The starting design is a 66-residue, three-helix minibinder directed against the bacterial large ribosomal subunit protein uL24.

Target: MAGKAKIRKDDLVAVTIGKERGKTGKVLRVYPDKGRAIVEKLNFQKRHVRKGHPMAQQGGVIEREAPIPLTNLRLICPKCQEKMRPRFQALESGTRVRVCRKCGEQIG

Starting design: SENEDEAAELVDKVLERGEDSLSEEVKLAYDIYANLVAYEDEDLSDEEEEAKFKMIKEIFKKYLNQ

Folding the sequences together gives this model.
């Protein structure tokens, strides 16, 4: 089984690599098998689409958030606001939760 | 950790040189870095992760100083 991604939908994340470095946004979708995520209002790419495309009936150029490698992202802890790589901790129930590596609080 | 932060800064510079030009050693280091950051690994201790980031950082530094 592929590993569990550290980043989940609805997380606030910061970009650490590339042209978007330093920007933050909310995760809209995670592709764990591809190691990428879509982050709201970041990494827009222009795409040429044919006439009849659902997003642009006349065709032409549209802009969409393109997937960002998970490697380029760090979770921003909702408690201490620090960007960091979370730690996983197993609960007594067997459920695994994310813990902030900086402040130690459970993230969810 | 300081090693993780330094590796992250260096990886940006490594990728600017183009992924196609990377040596096998640097490609492997990047793959290890990517997995450490993106995914959980239940079998690694904090000390083992830190050692990996230190190794990765040194490999990136060596490459960038060439």

Helix 1 lies against the target's Ile17 and nearby arginines, and helix 2 covers target Leu70 and Thr71. The following loop runs along the target's N-terminal segment, while helix 3 reaches target Arg85 and Arg101. All structures and binding effects are computational predictions, not measurements. Substitutions always refer to the binder, and each round modifies the current lead, initially the starting design.

## Round 1

A38Q, E40L and E49T are combined. Binder Ala38 touches target Leu70 and pairs backbones with Lys6. Binder Glu40 pairs backbones with target Lys4, rests on Phe88 and salt-bridges Arg96, while binder Glu49 bridges target Arg85 and Arg101.

The calculation strongly disfavors the variant and finds no reliable placement. Losing acids that face arginines may contribute, as may crowding at position 38.

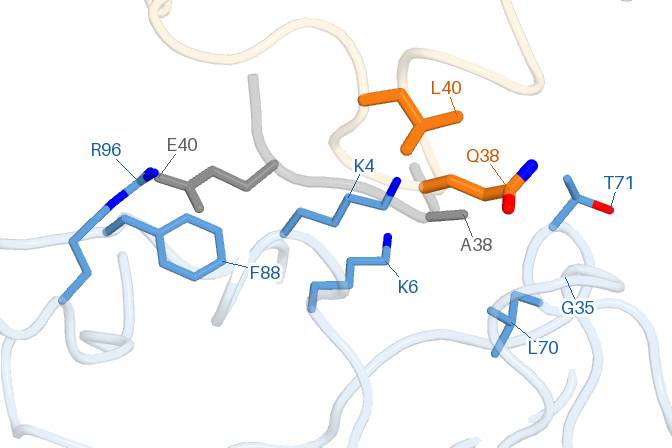
A38Q and E40L near target Lys6, Leu70 and Arg96, with old side chains gray, new ones orange and target residues blue. Only one of the repeated predictions is pictured each time, with dashes for its possible hydrogen bonds; a bond that most other predictions lack is treated as absent in the text.

## Round 2

This round introduces E4Y, V37F and A38N. Binder Glu4 salt-bridges target Arg74 and Arg85, binder Val37 contacts target Thr71 and Arg74, and binder Ala38 meets target Leu70.

The result is a much poorer predicted binder. Binder Tyr4 hydrogen-bonds to target Arg74 but cannot replace the salt bridges. Binder Phe37 adds target Leu70 and Leu73, and binder Asn38 bonds to the target's Thr71 backbone, yet helix 1 loses contacts around target Ile17 and Gly18. The bulkier residues may shift the binder.

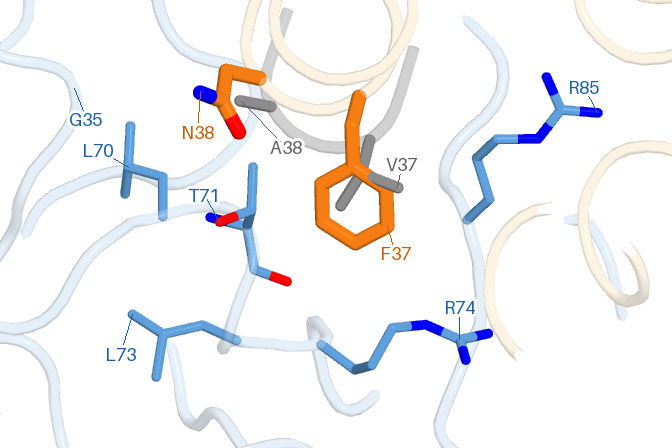
V37F and A38N beside target Leu70, Thr71, Leu73 and Arg74.

## Round 3

E4R, A8I, V37L and E40L replace the arginine-paired Glu4 and Glu40, Val37 over target Thr71, and Ala8, which only grazes target Arg74.

This combination is heavily disfavored, with no dependable docking arrangement. Charge repulsion is a plausible contributor, since binder Arg4 would face target arginines.

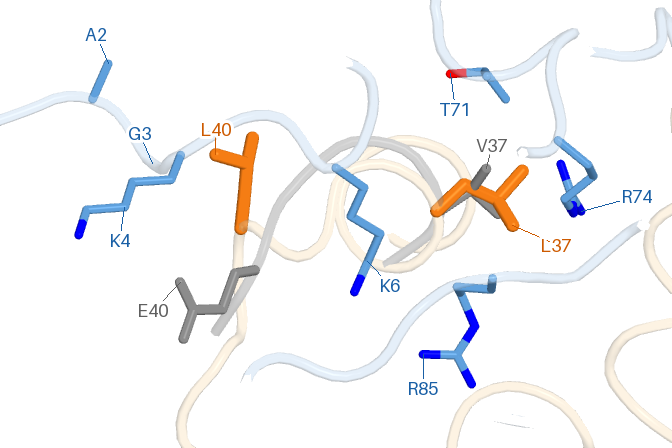
V37L and E40L, overlaid on the earlier design's pose, near target Lys4, Thr71 and Arg74.

## Round 4

D12N alters a binder aspartate that touches target Ile17, hydrogen-bonds to the Gly18 backbone and salt-bridges Arg21.

The variant is a better predicted binder and becomes the current lead. Binder Asn12 keeps the Ile17 and Gly18 contacts, hydrogen-bonds to target Arg21 and adds a bond to the target's Thr16 backbone. An amide can donate as well as accept hydrogen bonds, which probably suits this stretch of backbone better than a carboxylate.

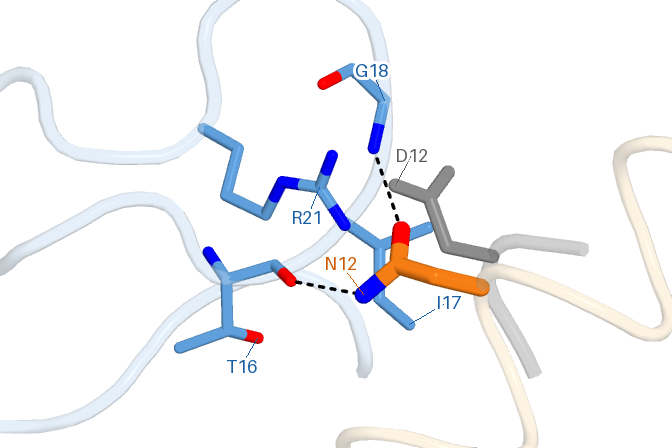
D12N with target Thr16, Ile17, Gly18 and Arg21.

## Round 5

The substitutions are E4K, Y30F, E40Q and E49Y. The three glutamates pair with target Arg74, Arg85, Arg96 and Arg101, whereas binder Tyr30 now only brushes target Thr71.

Predicted binding is far poorer, and no credible pose emerges. Stripping negative charge opposite so basic a surface is the likely cause.

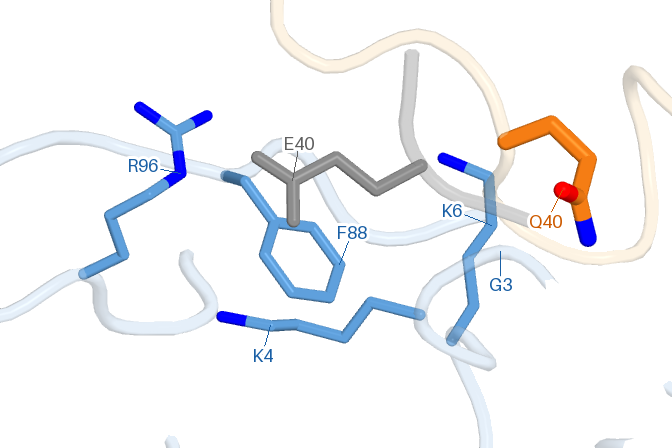
E40Q, superimposed on the earlier design's pose, near target Lys4, Phe88 and Arg96.

## Round 6

A8V, Y33F and V37M are made together. Binder Ala8 hardly reaches target Arg74, while binder Tyr33 hydrogen-bonds to it and rests on target Thr71. Binder Val37 touches both.

The calculation favors this set, which is carried forward. Binder Val8 sits against target Thr16 and Ile17, binder Phe33 spans target Ile17 and Thr71, and binder Met37 extends from target Thr71 to Arg85. Binder Asp5 and Glu16 gain salt bridges to target Arg74 and Arg21, respectively. Fuller nonpolar coverage may explain the gain, though no substitution is isolated.

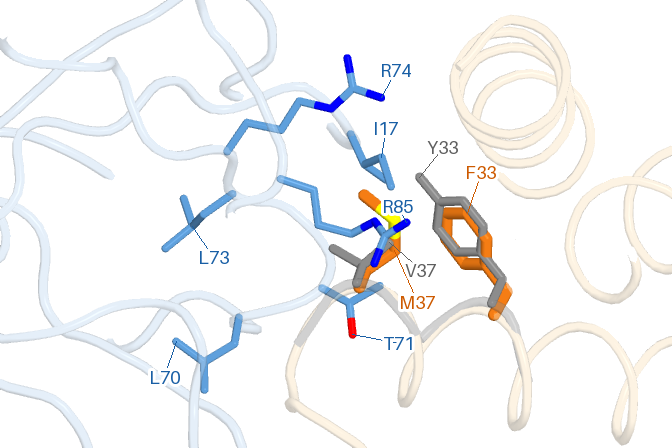
V37M and Y33F with target Ile17, Thr71, Arg74 and Arg85.

## Round 7

N35M changes a helix 2 residue with no persistent target contact.

The calculation is essentially indifferent, and the current lead stays. Binder Met35 also remains unengaged, which probably explains why.

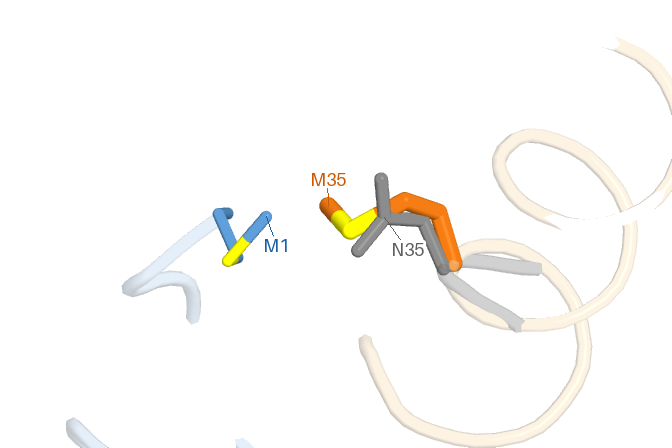
N35M near target Met1.

## Round 8

V8I enlarges the binder valine that lies against target Thr16 and Ile17.

Predicted binding is about the same, so valine is retained. Binder Ile8 contacts target Arg74 instead, perhaps an even exchange.

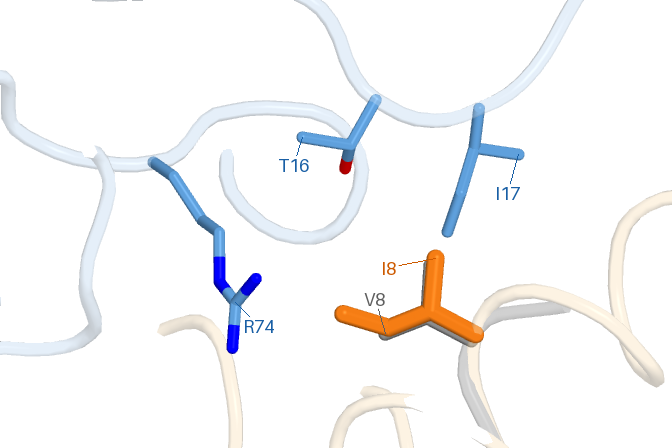
V8I among target Thr16, Ile17 and Arg74.

## Round 9

A34S, E40D, D41I and E42P are introduced. Binder Ala34 contacts target Thr71, partly through a backbone hydrogen bond. Binder Glu40 and Glu42 salt-bridge target Arg96, with Glu40 also engaging target Lys4 and Phe88. Binder Asp41 has no stable partner.

A better predicted binder results, and it becomes the current lead. Binder Ser34 adds a hydrogen bond to target Thr71. Binder Asp40 keeps its predecessor's partners and extends the backbone pairing to target Gly3. Binder Pro42 leans on target Arg96, while binder Ile41 stays free. The added hydrogen bonds or a proline-stiffened loop could be responsible.

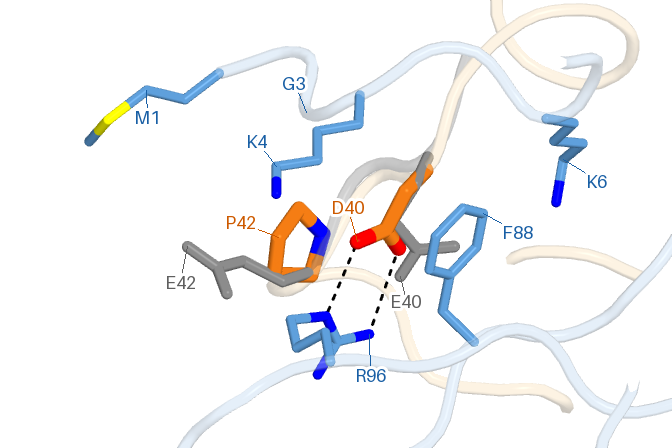
E40D and E42P near target Gly3, Lys4, Phe88 and Arg96.

## Round 10

M37V and D40E restore starting residues, alongside D31S and E50D at noncontacting positions. Binder Met37 touches target Thr71 and Arg85, and binder Asp40 engages target Gly3, Lys4, Phe88 and Arg96.

The variant is neither favored nor disfavored and is not adopted. Binder Val37 returns to target Thr71 and Arg74, and binder Glu40 keeps the bridge to target Arg96. Either acid appears to serve, so E40D alone probably does not explain the preceding gain.

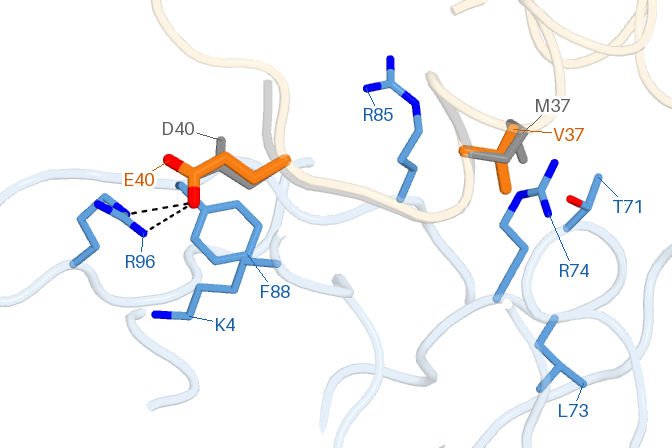
D40E and M37V with target Lys4, Thr71, Arg85 and Arg96.

## Round 11

D5E, D40S and F53Y act on Asp5 and Asp40, which bridge target Arg74 and Arg96 respectively, and on Phe53, which lies against target Arg85.

This design is a poorer predicted binder. Binder Glu5 keeps its salt bridge. Binder Ser40 still bonds to target Lys4 but loses Arg96, and binder Tyr53 and Met37 largely withdraw from target Arg85. Weaker engagement of these arginines probably accounts for the decline.

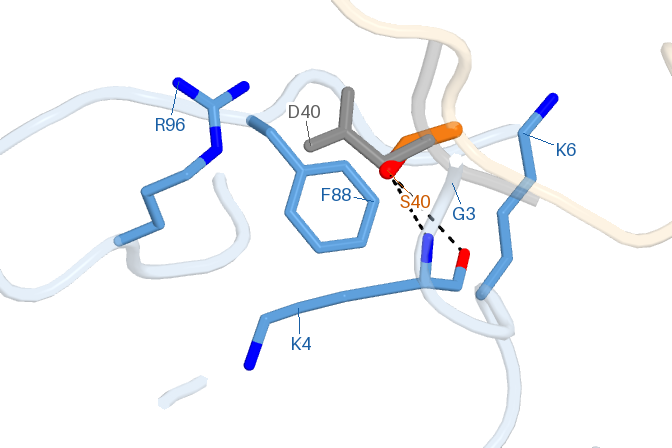
D40S near target Lys4, Phe88 and Arg96.

## Round 12

S1D, S23T, D31S and E50D all affect residues without lasting target contacts.

The prediction hardly moves, and the current lead stands. The replacements likewise stay clear of the target, suggesting that acids matter mainly where they have a partner.

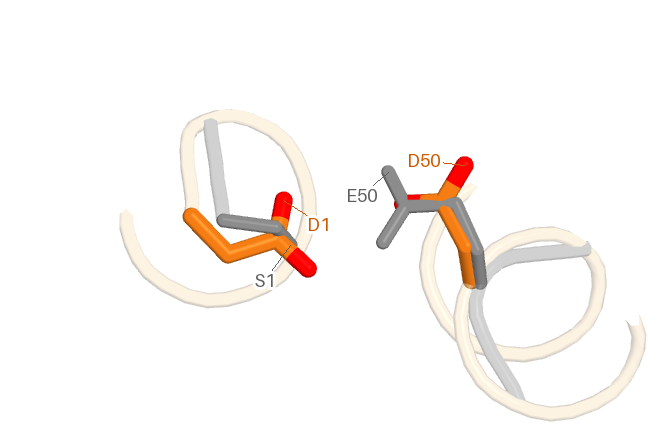
S1D and E50D, with no target residue close enough to be drawn.

## Round 13

E9D shortens a helix 1 acid that has no regular target partner.

It is an equivalent predicted binder and is not kept. Binder Asp9 preserves the charge and finds no partner either.

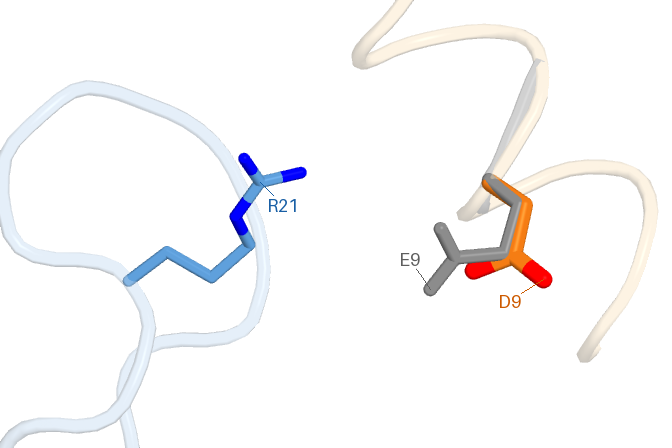
E9D in the vicinity of target Arg21.

## Round 14

E9D and N35M return together with L22M, all at positions that do not consistently touch the target.

The calculation shows no clear preference, leaving the current lead in place. Only binder Met35 makes a new contact, with target Ala2, apparently too peripheral to matter.

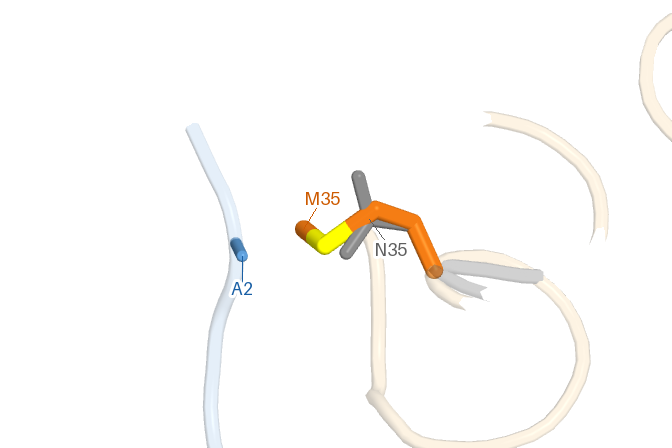
N35M beside target Ala2.

## Round 15

D5Y, A38Y and D40Y place tyrosines at three sites. Binder Asp5 and Asp40 pair with target Arg74 and Arg96, and binder Ala38 sits against target Lys6 and Leu70.

The variant is sharply disfavored and cannot be placed with confidence. The rings remove charge and probably crowd the region where the backbones pair.

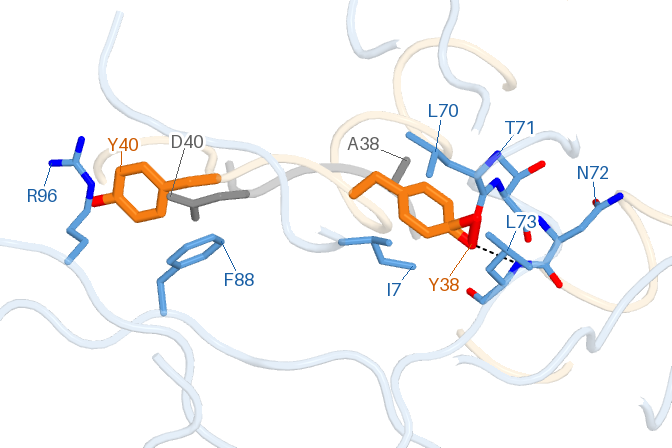
A38Y and D40Y near target Leu70, Thr71, Phe88 and Arg96.

## Round 16

D5Y is combined with L36Q and D46Y. Binder Asp5 salt-bridges target Arg74. Binder Leu36 only skims target Lys6 and Arg85, as binder Asp46 does target Arg87.

Predicted binding is poorer. Binder Gln36 gains a backbone hydrogen bond with target Arg85, but both tyrosines make only glancing contacts, and binder Val8 leaves target Thr16. Reduced negative charge may contribute, although the Asp5 bridge vanished without net penalty in round 10.

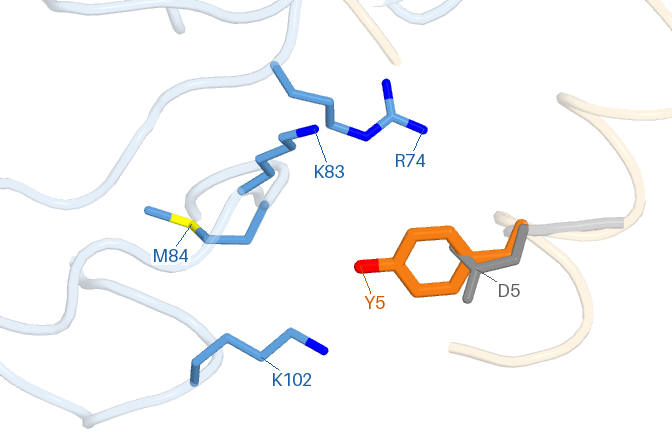
D5Y near target Arg74, Lys83 and Lys102.

## Round 17

F33M, A38V and P42L replace Phe33 on target Ile17 and Thr71, Ala38 on target Leu70, and Pro42 on target Arg96.

The calculation disfavors the set. Binder Val38 keeps its contacts and adds target Thr71, but binder Met37 loses that residue. Binder Met33 scarcely reaches the ring's former partners, and binder Leu42 disengages. Looser packing is the likely explanation.

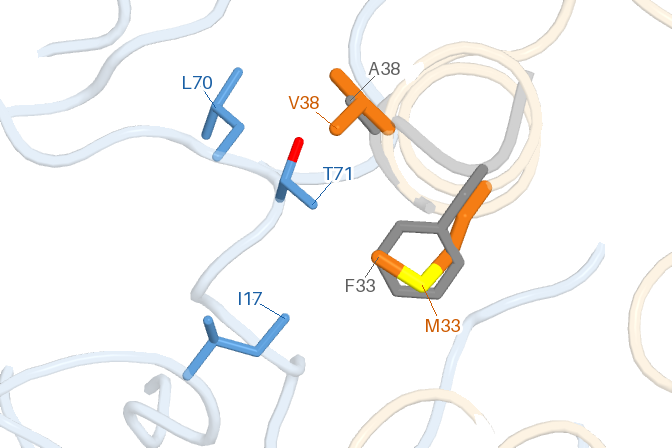
A38V and F33M with target Ile17, Leu70 and Thr71.

## Round 18

V8I is applied to the current lead, whose Val8 contacts target Thr16 and Ile17.

The two are comparable predicted binders, and valine stays. This time binder Ile8 retains both contacts, suggesting that either branched side chain suffices.

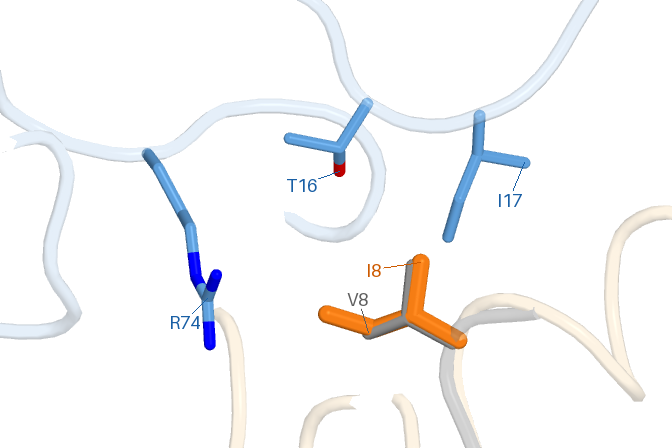
V8I alongside target Thr16, Ile17 and Arg74.

## Final design

The best design comes from round 9 and is a far better predicted binder than the start, with a confidently modelled interface. It carries A8V, D12N, Y33F, A34S, V37M, E40D, D41I and E42P.

Final sequence: SENEDEAVELVNKVLERGEDSLSEEVKLAYDIFSNLMAYDIPDLSDEEEEAKFKMIKEIFKKYLNQ

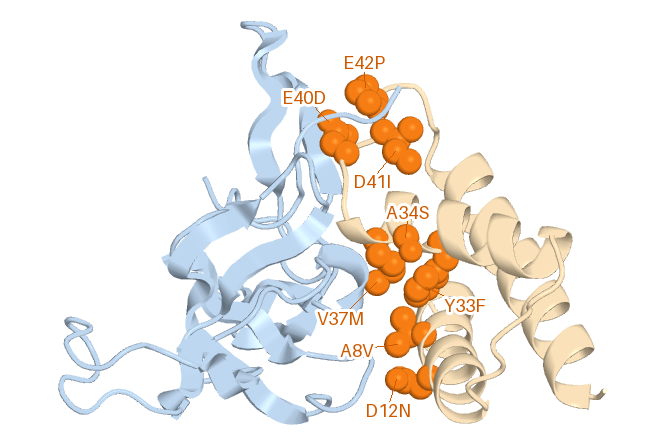
The final complex, with the target pale blue, the binder pale orange and side chains that differ from the start as orange spheres.

The predictions favor a nonpolar center flanked by acids. Binder Val8 (or isoleucine), Val11 and Phe33 cover target Ile17. Binder Phe33, Ser34 and Met37 (or valine) surround target Thr71, and binder Phe53 lies against target Arg85. At binder position 12, an amide is preferred for bonding to the target backbone, the only gain traced to a single substitution.

Acids are favored at binder position 4 opposite target Arg74 and Arg85, at 49 opposite Arg85 and Arg101, and at 40 opposite Arg96, with possible support from Asp5. Binder Ala38 and Asp40 pair backbones with the target's N-terminal segment, while binder Tyr39 bonds to the backbone of target Pro32 and Gly35, and binder Pro42 rests on target Arg96.

Every variant that removes the acid at 4, 40 or 49, or enlarges Ala38, is disfavored. Although those substitutions always come with others, the predictions argue for avoiding them, and show little benefit from changing only residues away from the interface.